# Designing a minibinder against a Flavobacteriaceae adhesin head domain

The target is a putative auto-transporter adhesin head GIN domain-containing protein from a Flavobacteriaceae bacterium.

Target sequence: MVLTAIDISEIRNSSQFSVFNKEIIKFSSLTLISENYNEDYVNVGDFSLLIDNQDLNIISNNVSNFTITGKTNNLFAGFYAGVGKFNGENLMAQNVNLFHRGINEIIVSPTQQLTGEIRSSGNVISVNKPPIIKVKEFYSGKLIFK

Starting binder sequence: DSKSSKKVDEAVKKFSKSSKSKSSESVEIPIEGLDEAQLLSVKLTKNKLLATFKTKNGEIYVLELLKTKSDKIKIRIREVKQ

Here is the predicted structure of the unmutated complex.
């Protein structure tokens, strides 16, 4: 099924279906959500998007994998729990803010600023070393530069 | 079911066009796996669209579109557990 909509600000996927796009998404502020507080929820579908926007927010506590490409000015990657991976290796983001309490990887490409917290065993991999880095590690997960 | 997919697409287009949006940009968002699902219901109100589907495996899914105060659209796709 193909949904045709304008001015999308939020896509919440609590289903096994994957969300992807054929063309670049330019909505100025977009939030992608993979949250499920129901323990019976076994499969949550992935996100695979090409983006060129101002603000991109990722909120996850589950199993969804995110593959995001393109560029954004501000990325928030909030992985509050779960096993989902964020692959932003090809997402050029000026400012990246992290809340990483998941157990899988967050991969980012910051150009100006990388800030936030790593609170569990999941690593953050930065493919750039931006001029401002303010990331705190609370457990075994580490900030790693490629 | 192509008839079900067309019904939902028409409802989404009507829902989106009911706003006085200034944006000329629209985006196609494919949702794999719903193509073969049976449409159970479509409910459209002023600020909400709900489409309920049943897969061939008997799973129930709800597609929900919500219109914000600023005429932006929030999309939610979720499974209904028994």
């Amino acid at each position: 099924m193909v949904l045709t909509a304008i001015d999308i600000s939020e896509i919440r996927n609590s289903s096994q279906f994957s969300v992807f796009n054929k063309e670049i998404i330019k909505f100025s502020s977009l939030t992608l959500i993979s949250e499920n507080y129901n323990e019976d929820y076994v499969n949550v579908g992935d996100f695979s998007l090409l983006i060129d926007n101002q603000d991109l927010n990722i909120i996850s506590n589950n199993v969804s994998n995110f593959t995001i490409t393109g560029k954004t000015n501000n990325l928030f990657a909030g992985f509050y729990a779960g096993v989902g991976k964020f692959n932003g290796e090809n997402l050029m983001a000026q400012n990246v803010n992290l809340f990483h309490r998941g157990i899988n990887e967050i991969i980012v490409s910051p150009t100006q600023q990388l800030t936030g917290e790593i609170r569990s065993s999941g690593n953050v991999i930065s493919v750039n070393k931006p001029p401002i880095i303010k990331v705190k590690e609370f457990y075994s997960g580490k900030l790693i530069f490629k | 079911d192509s008839k079900s997919s067309k019904k939902v697409d028409e409802a989404v287009k009507k829902f989106s066009k009911s706003s006085k949006s200034k944006s000329s940009e629209s985006v196609e968002i494919p949702i794999e796996g719903l193509d073969e699902a049976q449409l159970l219901s479509v409910k459209l109100t002023k600020n909400k669209l709900l489409a309920t589907f049943k897969t061939k495996n008997g799973e129930i899914y709800v597609l929900e579109l919500l219109k914000t105060k600023s005429d932006k659209i929030k999309i939610r796709i979720r499974e209904v557990k028994q």

Every structure and outcome reported here is computed rather than measured.

## Round 1

Problem: Is the predicted effect of the binder mutation E28→H on affinity positive, negative, or null?

Solution: Strongly positive. The starting design has no reliable placement on the target. With histidine in strand 1 it finds one: H28 rests against target V2 and hydrogen-bonds to T4 and, through a backbone contact, N21. Removing a negative charge near target E23 probably helps. This becomes the working design.

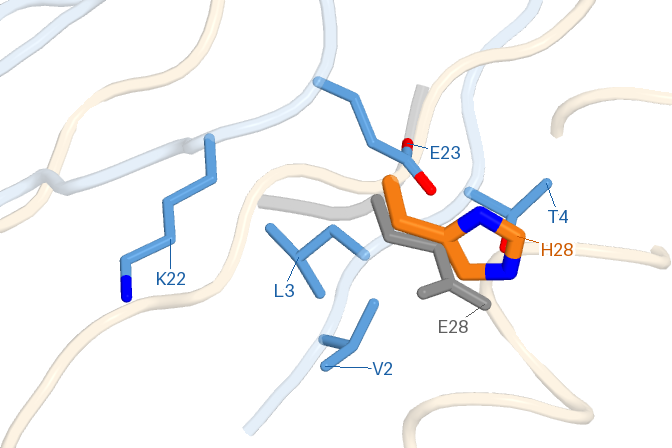
E28→H beside target V2, T4 and E23, with the old side chain gray, the new one orange and target residues blue. The close-ups each come from a single predicted structure, whose polar contacts are dashed; the discussion ignores those that don't recur across predictions.

## Round 2

Problem: Evaluate H28→E with Y61→L: is the predicted binder better, worse, or equivalent?

Solution: Worse. Glutamate keeps the contact with target V2, but loses the bonds to T4 and N21 and sits near the like-charged E23. In strand 4, leucine touches target F17 as tyrosine did. Repulsion is a plausible cause, though neither mutation is isolated. Both are dropped.

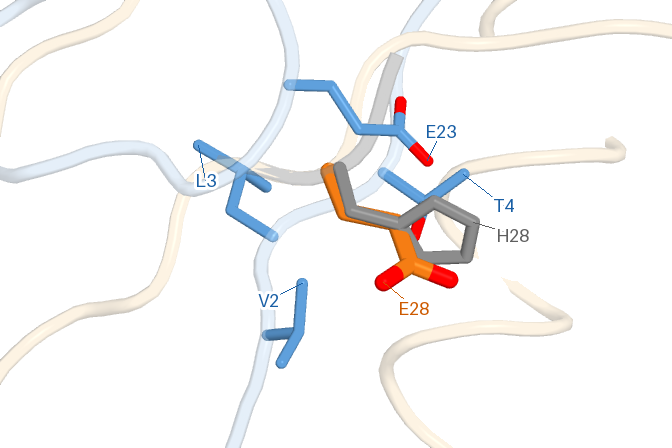
H28→E with target V2, L3, T4 and E23.

## Round 3

Problem: Is K13→F with I73→V bad news for predicted binding?

Solution: Yes, very bad news. K13, in helix 1, only grazes target T4, whereas I73, in strand 5, lies against target I8 and pairs its backbone with D7 and S9. The variant cannot be placed with confidence, so its contacts cannot show which mutation is responsible. The working design stands.

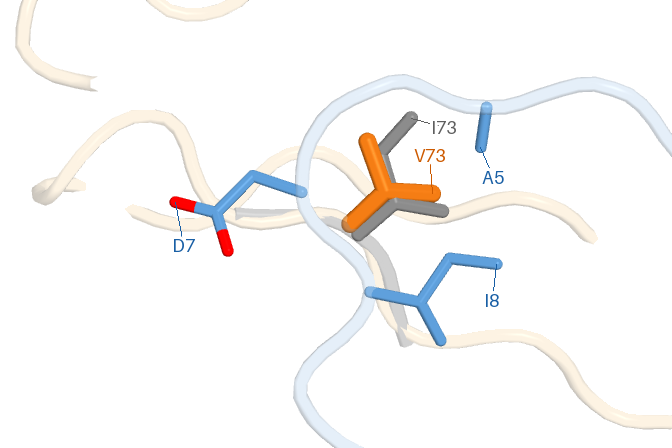
I73→V with target A5, D7 and I8.

## Round 4

Problem: Does I75→K have a positive, negative, or null effect on predicted affinity?

Solution: Strongly negative. In strand 5, I75 nestles against target I8 and I11 while its backbone pairs with E10 and R12. With lysine, the model finds no dependable pose, probably because a charge is costly to bury among these hydrophobic side chains. I75 stays.

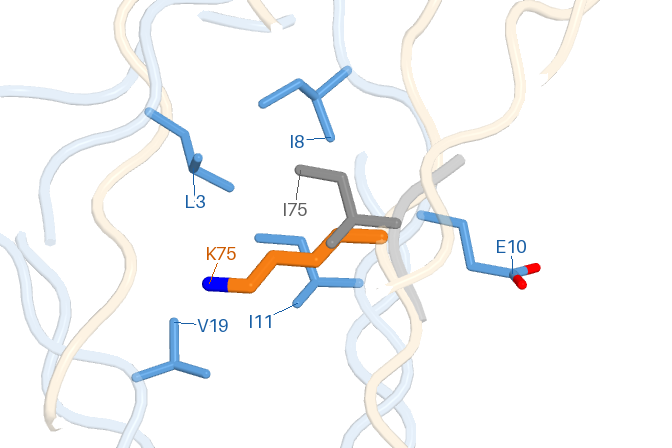
I75→K, laid onto the earlier design's pose, with target L3, I8, I11 and V19.

## Round 5

Problem: Evaluate R78→Y with E79→R: better, worse, or equivalent in predicted binding?

Solution: Much better. Both original strand 5 residues merely brush the target around S14. Now Y78 leans on target Y37, while R79 forms a salt bridge with D40, hydrogen-bonds to the Y41 backbone and touches V42. Reaching this additional patch probably explains the gain, though the credit cannot be divided. Both join the working design.

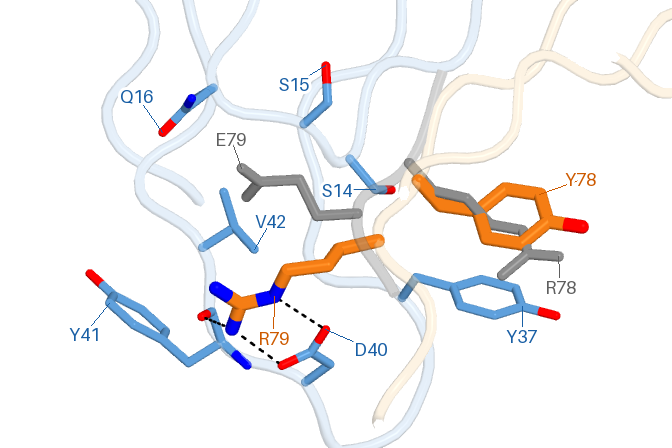
R78→Y and E79→R with target S14, Y37, D40, Y41 and V42.

## Round 6

Problem: Does E25→D with H28→E spell trouble for predicted binding?

Solution: Yes, it does. In a binder loop, D25 escapes the close approach E25 makes to acidic target D7, but hardly engages anything. E28 loses histidine's packing against target T4 and E23 and again brings like charges together. The echo of round 2 suggests that acid suits position 28 poorly. Neither is kept.

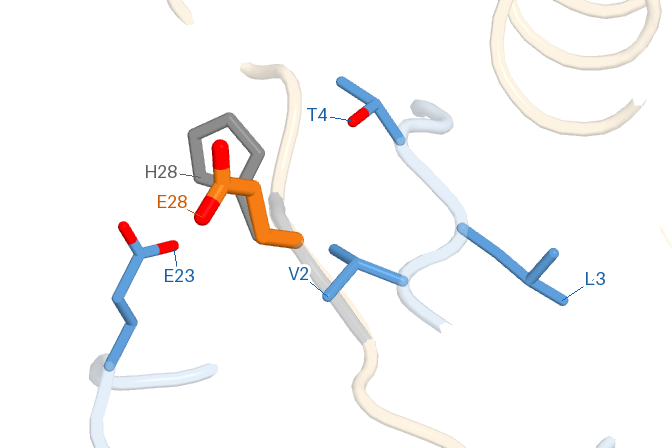
H28→E with target V2, L3, T4 and E23.

## Round 7

Problem: Is the computed effect of I31→V with K74→I on affinity positive, negative, or null?

Solution: Strongly negative. In strand 1, V31 retains backbone pairing with target M1 and contact with L3; in strand 5, I74 still touches target E10. Elsewhere, binder D9 loses its hydrogen bonds to target T4. A smaller side chain against L3 or a lost positive charge beside E10 could matter, but the contacts do not settle it. Both are discarded.

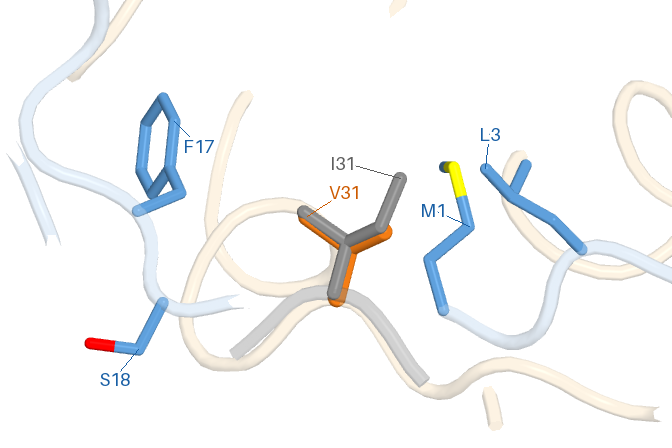
I31→V with target M1, L3, F17 and S18.

## Round 8

Problem: Evaluate D9→Y with Y61→L: is the modelled binder better, worse, or equivalent?

Solution: Much worse. In helix 1, D9 hydrogen-bonds to both the side chain and backbone of target T4, whereas tyrosine only rests against it. Y61 spans target S15, Q16 and F17, but leucine reaches F17 alone. Either loss could contribute, and the working design is unchanged.

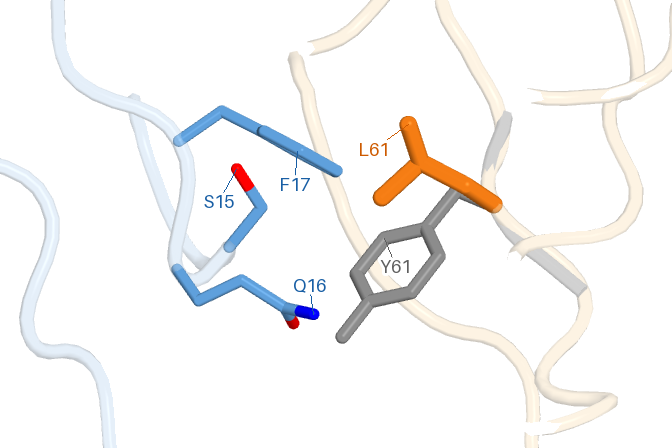
Y61→L with target S15, Q16 and F17.

## Round 9

Problem: Is P30→V bad news for predicted binding?

Solution: No, it is good news. This strand 1 position keeps its backbone pairing and packing with target F20, and trades contact with N21 for K22. Binder H28 gains backbone pairing with target K22, and binder I29 reaches target I11. Valine favors strands and has the backbone NH that proline lacks, which may allow more regular pairing. V30 enters the working design.

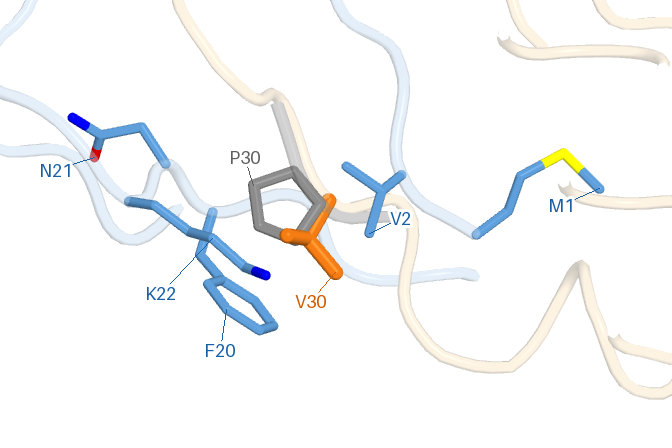
P30→V with target V2, F20, N21 and K22.

## Round 10

Problem: Is the expected effect of I77→T on affinity positive, negative, or null?

Solution: Essentially null. Threonine preserves strand 5's backbone pairing with target R12 and S14, and replaces packing against S15 with hydrogen bonds to N13 and S15. This polar stretch seems to accept either kind of branched side chain. The working design retains I77.

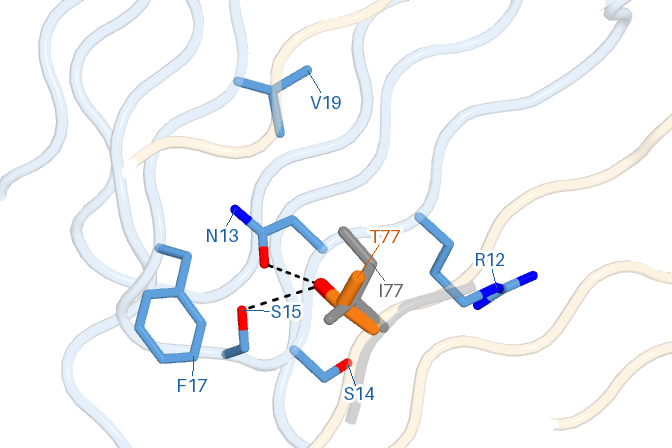
I77→T with target R12, N13, S14 and S15.

## Round 11

Problem: Evaluate V27→W with I77→T: better, worse, or equivalent in predicted binding?

Solution: Much worse. T77 again hydrogen-bonds to target N13 and S15, and it is neutral alone, so suspicion falls on W27 in strand 1. Tryptophan still touches target F27 but loses valine's backbone pairing with A5, and binder I29 loses target I8. The large ring probably pries the strands apart. Neither is carried forward.

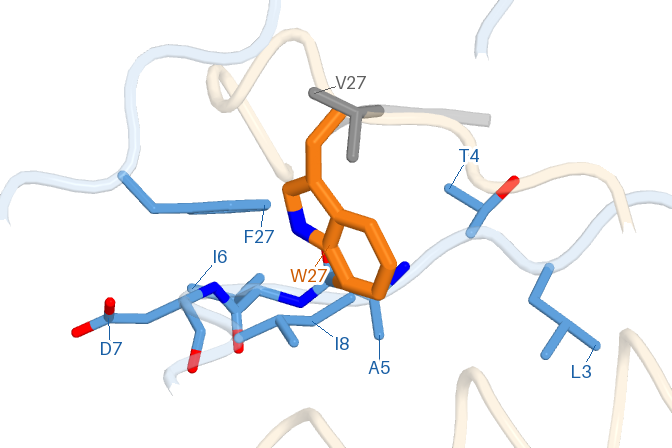
V27→W with target A5, I6, I8 and F27.

## Round 12

Problem: Is D9→E with E59→Q bad news for predicted binding?

Solution: No, neither good nor bad. The longer E9 gives up the bonds to target T4, but touches M1 and V2 and hydrogen-bonds to the V2 backbone, perhaps an even exchange. Position 59, in strand 4, only skims target Q16 either way. The working design stays as it is.

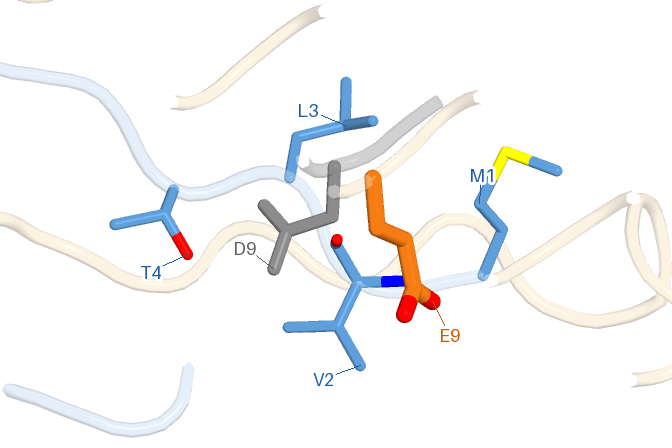
D9→E with target M1, V2, L3 and T4.

## Round 13

Problem: Does K74→R have a positive, negative, or null effect on computed affinity?

Solution: Essentially null. Arginine lies against target E10 just as lysine does. Both are long and positively charged, which likely makes them interchangeable beside this acid. K74 remains.

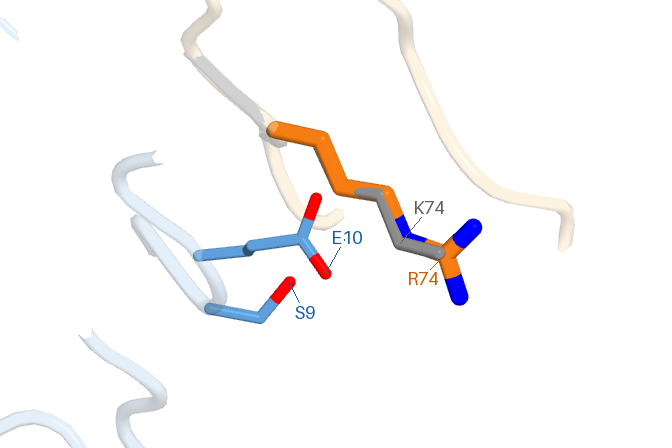
K74→R with target S9 and E10.

## Round 14

Problem: Evaluate S24→W with H28→L: is the predicted binder better, worse, or equivalent?

Solution: Worse. In the loop, S24 grazes target I6, and tryptophan finds no lasting partner. L28 keeps histidine's contacts with target V2, T4 and K22 but loses all those with E23, including the hydrogen bonds. This suggests that position 28 benefits from a polar group, although W24 may share the blame. Both are set aside.

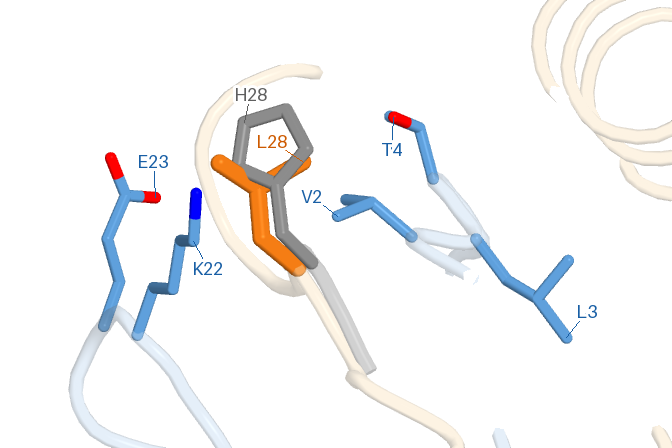
H28→L with target V2, T4, K22 and E23.

## Round 15

Problem: Does K81→N spell trouble for predicted binding?

Solution: No, it makes little difference. Near the binder's C-terminus, K81 has only glancing contact with target N38, E39 and D40, and asparagine only with D40. The lysine seems too loosely engaged for its charge to matter. The working design keeps it.

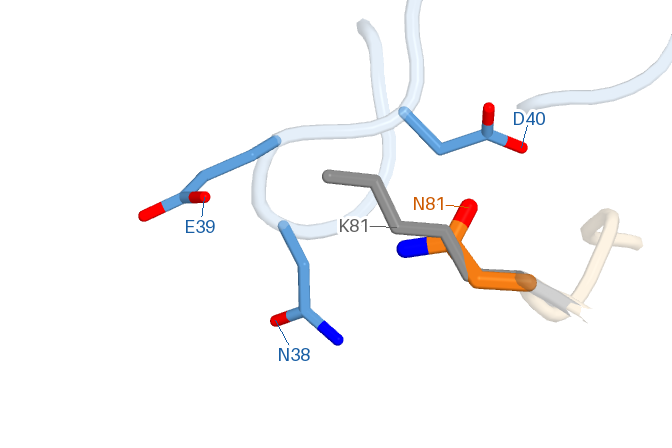
K81→N with target N38, E39 and D40.

## Round 16

Problem: Is the predicted effect of S23→Y with I77→V on affinity positive, negative, or null?

Solution: Positive. Loop residue S23 has no consistent target contact, but tyrosine settles against target I6, D7 and F27 and hydrogen-bonds to the S28 backbone. V77 preserves isoleucine's contacts with target R12, S14 and S15. The new contacts point to the tyrosine, though it is not tested alone. Both join the working design.

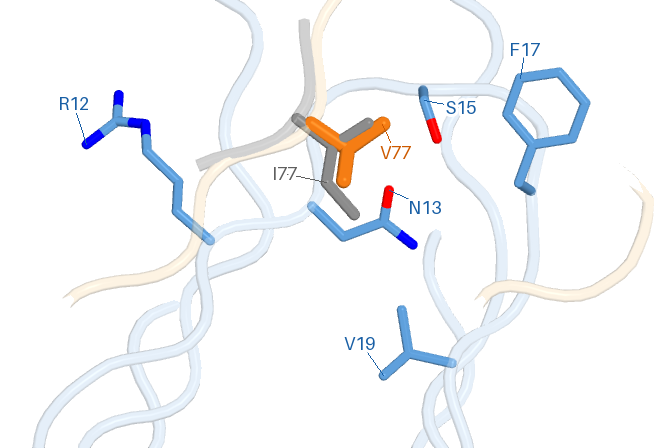
I77→V with target R12, N13, S15 and F17.

## Round 17

Problem: Evaluate L34→W: better, worse, or equivalent in modelled binding?

Solution: Much worse. Both residues touch target M1 and F17 from the loop after strand 1, and neighboring binder D35 loses its packing against M1. That small change hardly explains so large a drop, although tryptophan may crowd a space that fits leucine. L34 stays.

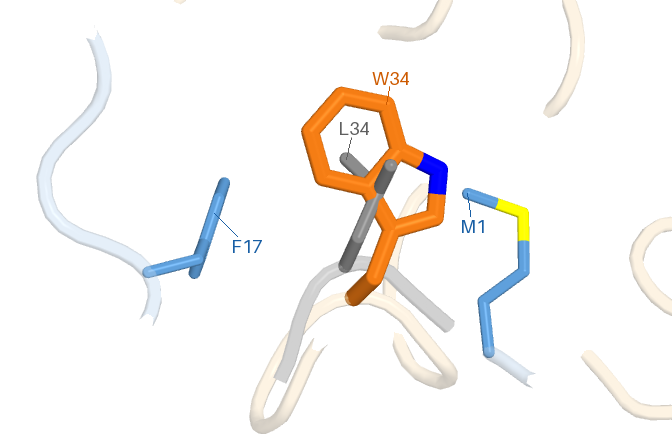
L34→W with target M1 and F17.

## Round 18

Problem: Is S5→D with L63→S bad news for predicted binding?

Solution: Yes, very bad news. In helix 1, S5 only brushes target M1, and aspartate makes no stable contact. In strand 4, L63 presses against target L3, whereas serine touches M1 instead, and binder D35 loses its hold on M1. Removing hydrophobic support from L3 is a likely cause, though the mutations are not separated. Both are dropped.

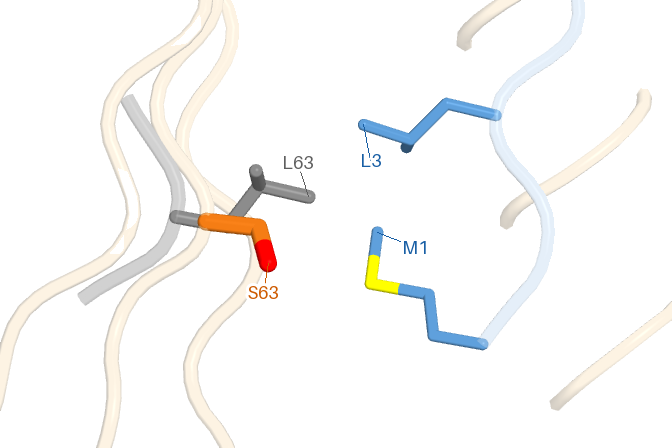
L63→S with target M1 and L3.

## Round 19

Problem: Does K72→Q have a positive, negative, or null effect on predicted affinity?

Solution: Essentially null. In strand 5, glutamine rests against target S9 as lysine does, so this contact apparently needs no charge. K72 is retained.

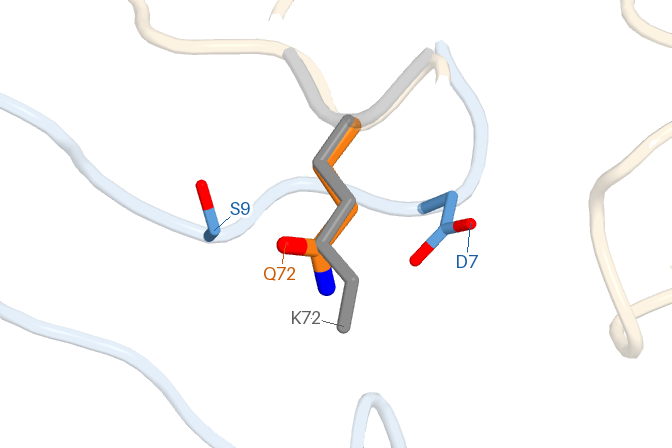
K72→Q with target D7 and S9.

## What this target wants from a binder

The best design is the working design from round 16. It carries S23→Y, E28→H, P30→V, I77→V, R78→Y and E79→R, has a confidently modelled interface, and is predicted to bind far better than the start.

Final binder sequence: DSKSSKKVDEAVKKFSKSSKSKYSESVHIVIEGLDEAQLLSVKLTKNKLLATFKTKNGEIYVLELLKTKSDKIKIRVYRVKQ

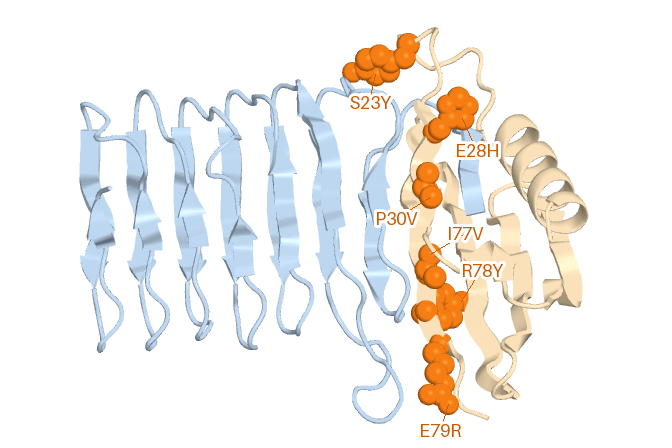
The final complex, with the target pale blue, the binder pale orange and side chains that differ from the start as orange spheres.

The predictions favor a binder that pairs backbones with the target along two strands. Binder residues 27–32 pair with target M1–A5 on one side and S18–K22 on the other, while binder 73, 75 and 77 pair with target D7–S14. Strand-friendly side chains suit these stretches, notably valine over proline at 30.

They also favor hydrophobic side chains of moderate size in the interior: binder I75 against target I8 and I11, I31 and L63 against L3, L34 against M1 and F17, and V27 against F27. Around this core, the preferred design uses histidine at 28 to hydrogen-bond with target E23, and an acid at 9 to bond with the target's first strand. Binder Y23 covers target I6 and F27, Y61 covers S15–F17, and Y78 and R79 reach Y37 and Y41, although none of these four is tested alone.

The clearest things to avoid are lysine at binder position 75 and tryptophan at 34 or, probably, 27. Paired mutations also caution against acid or leucine at 28 and against shrinking 31, 61, 63 or 73. The conservative changes tried at 59, 72, 74, 77 and 81 appear to be tolerated.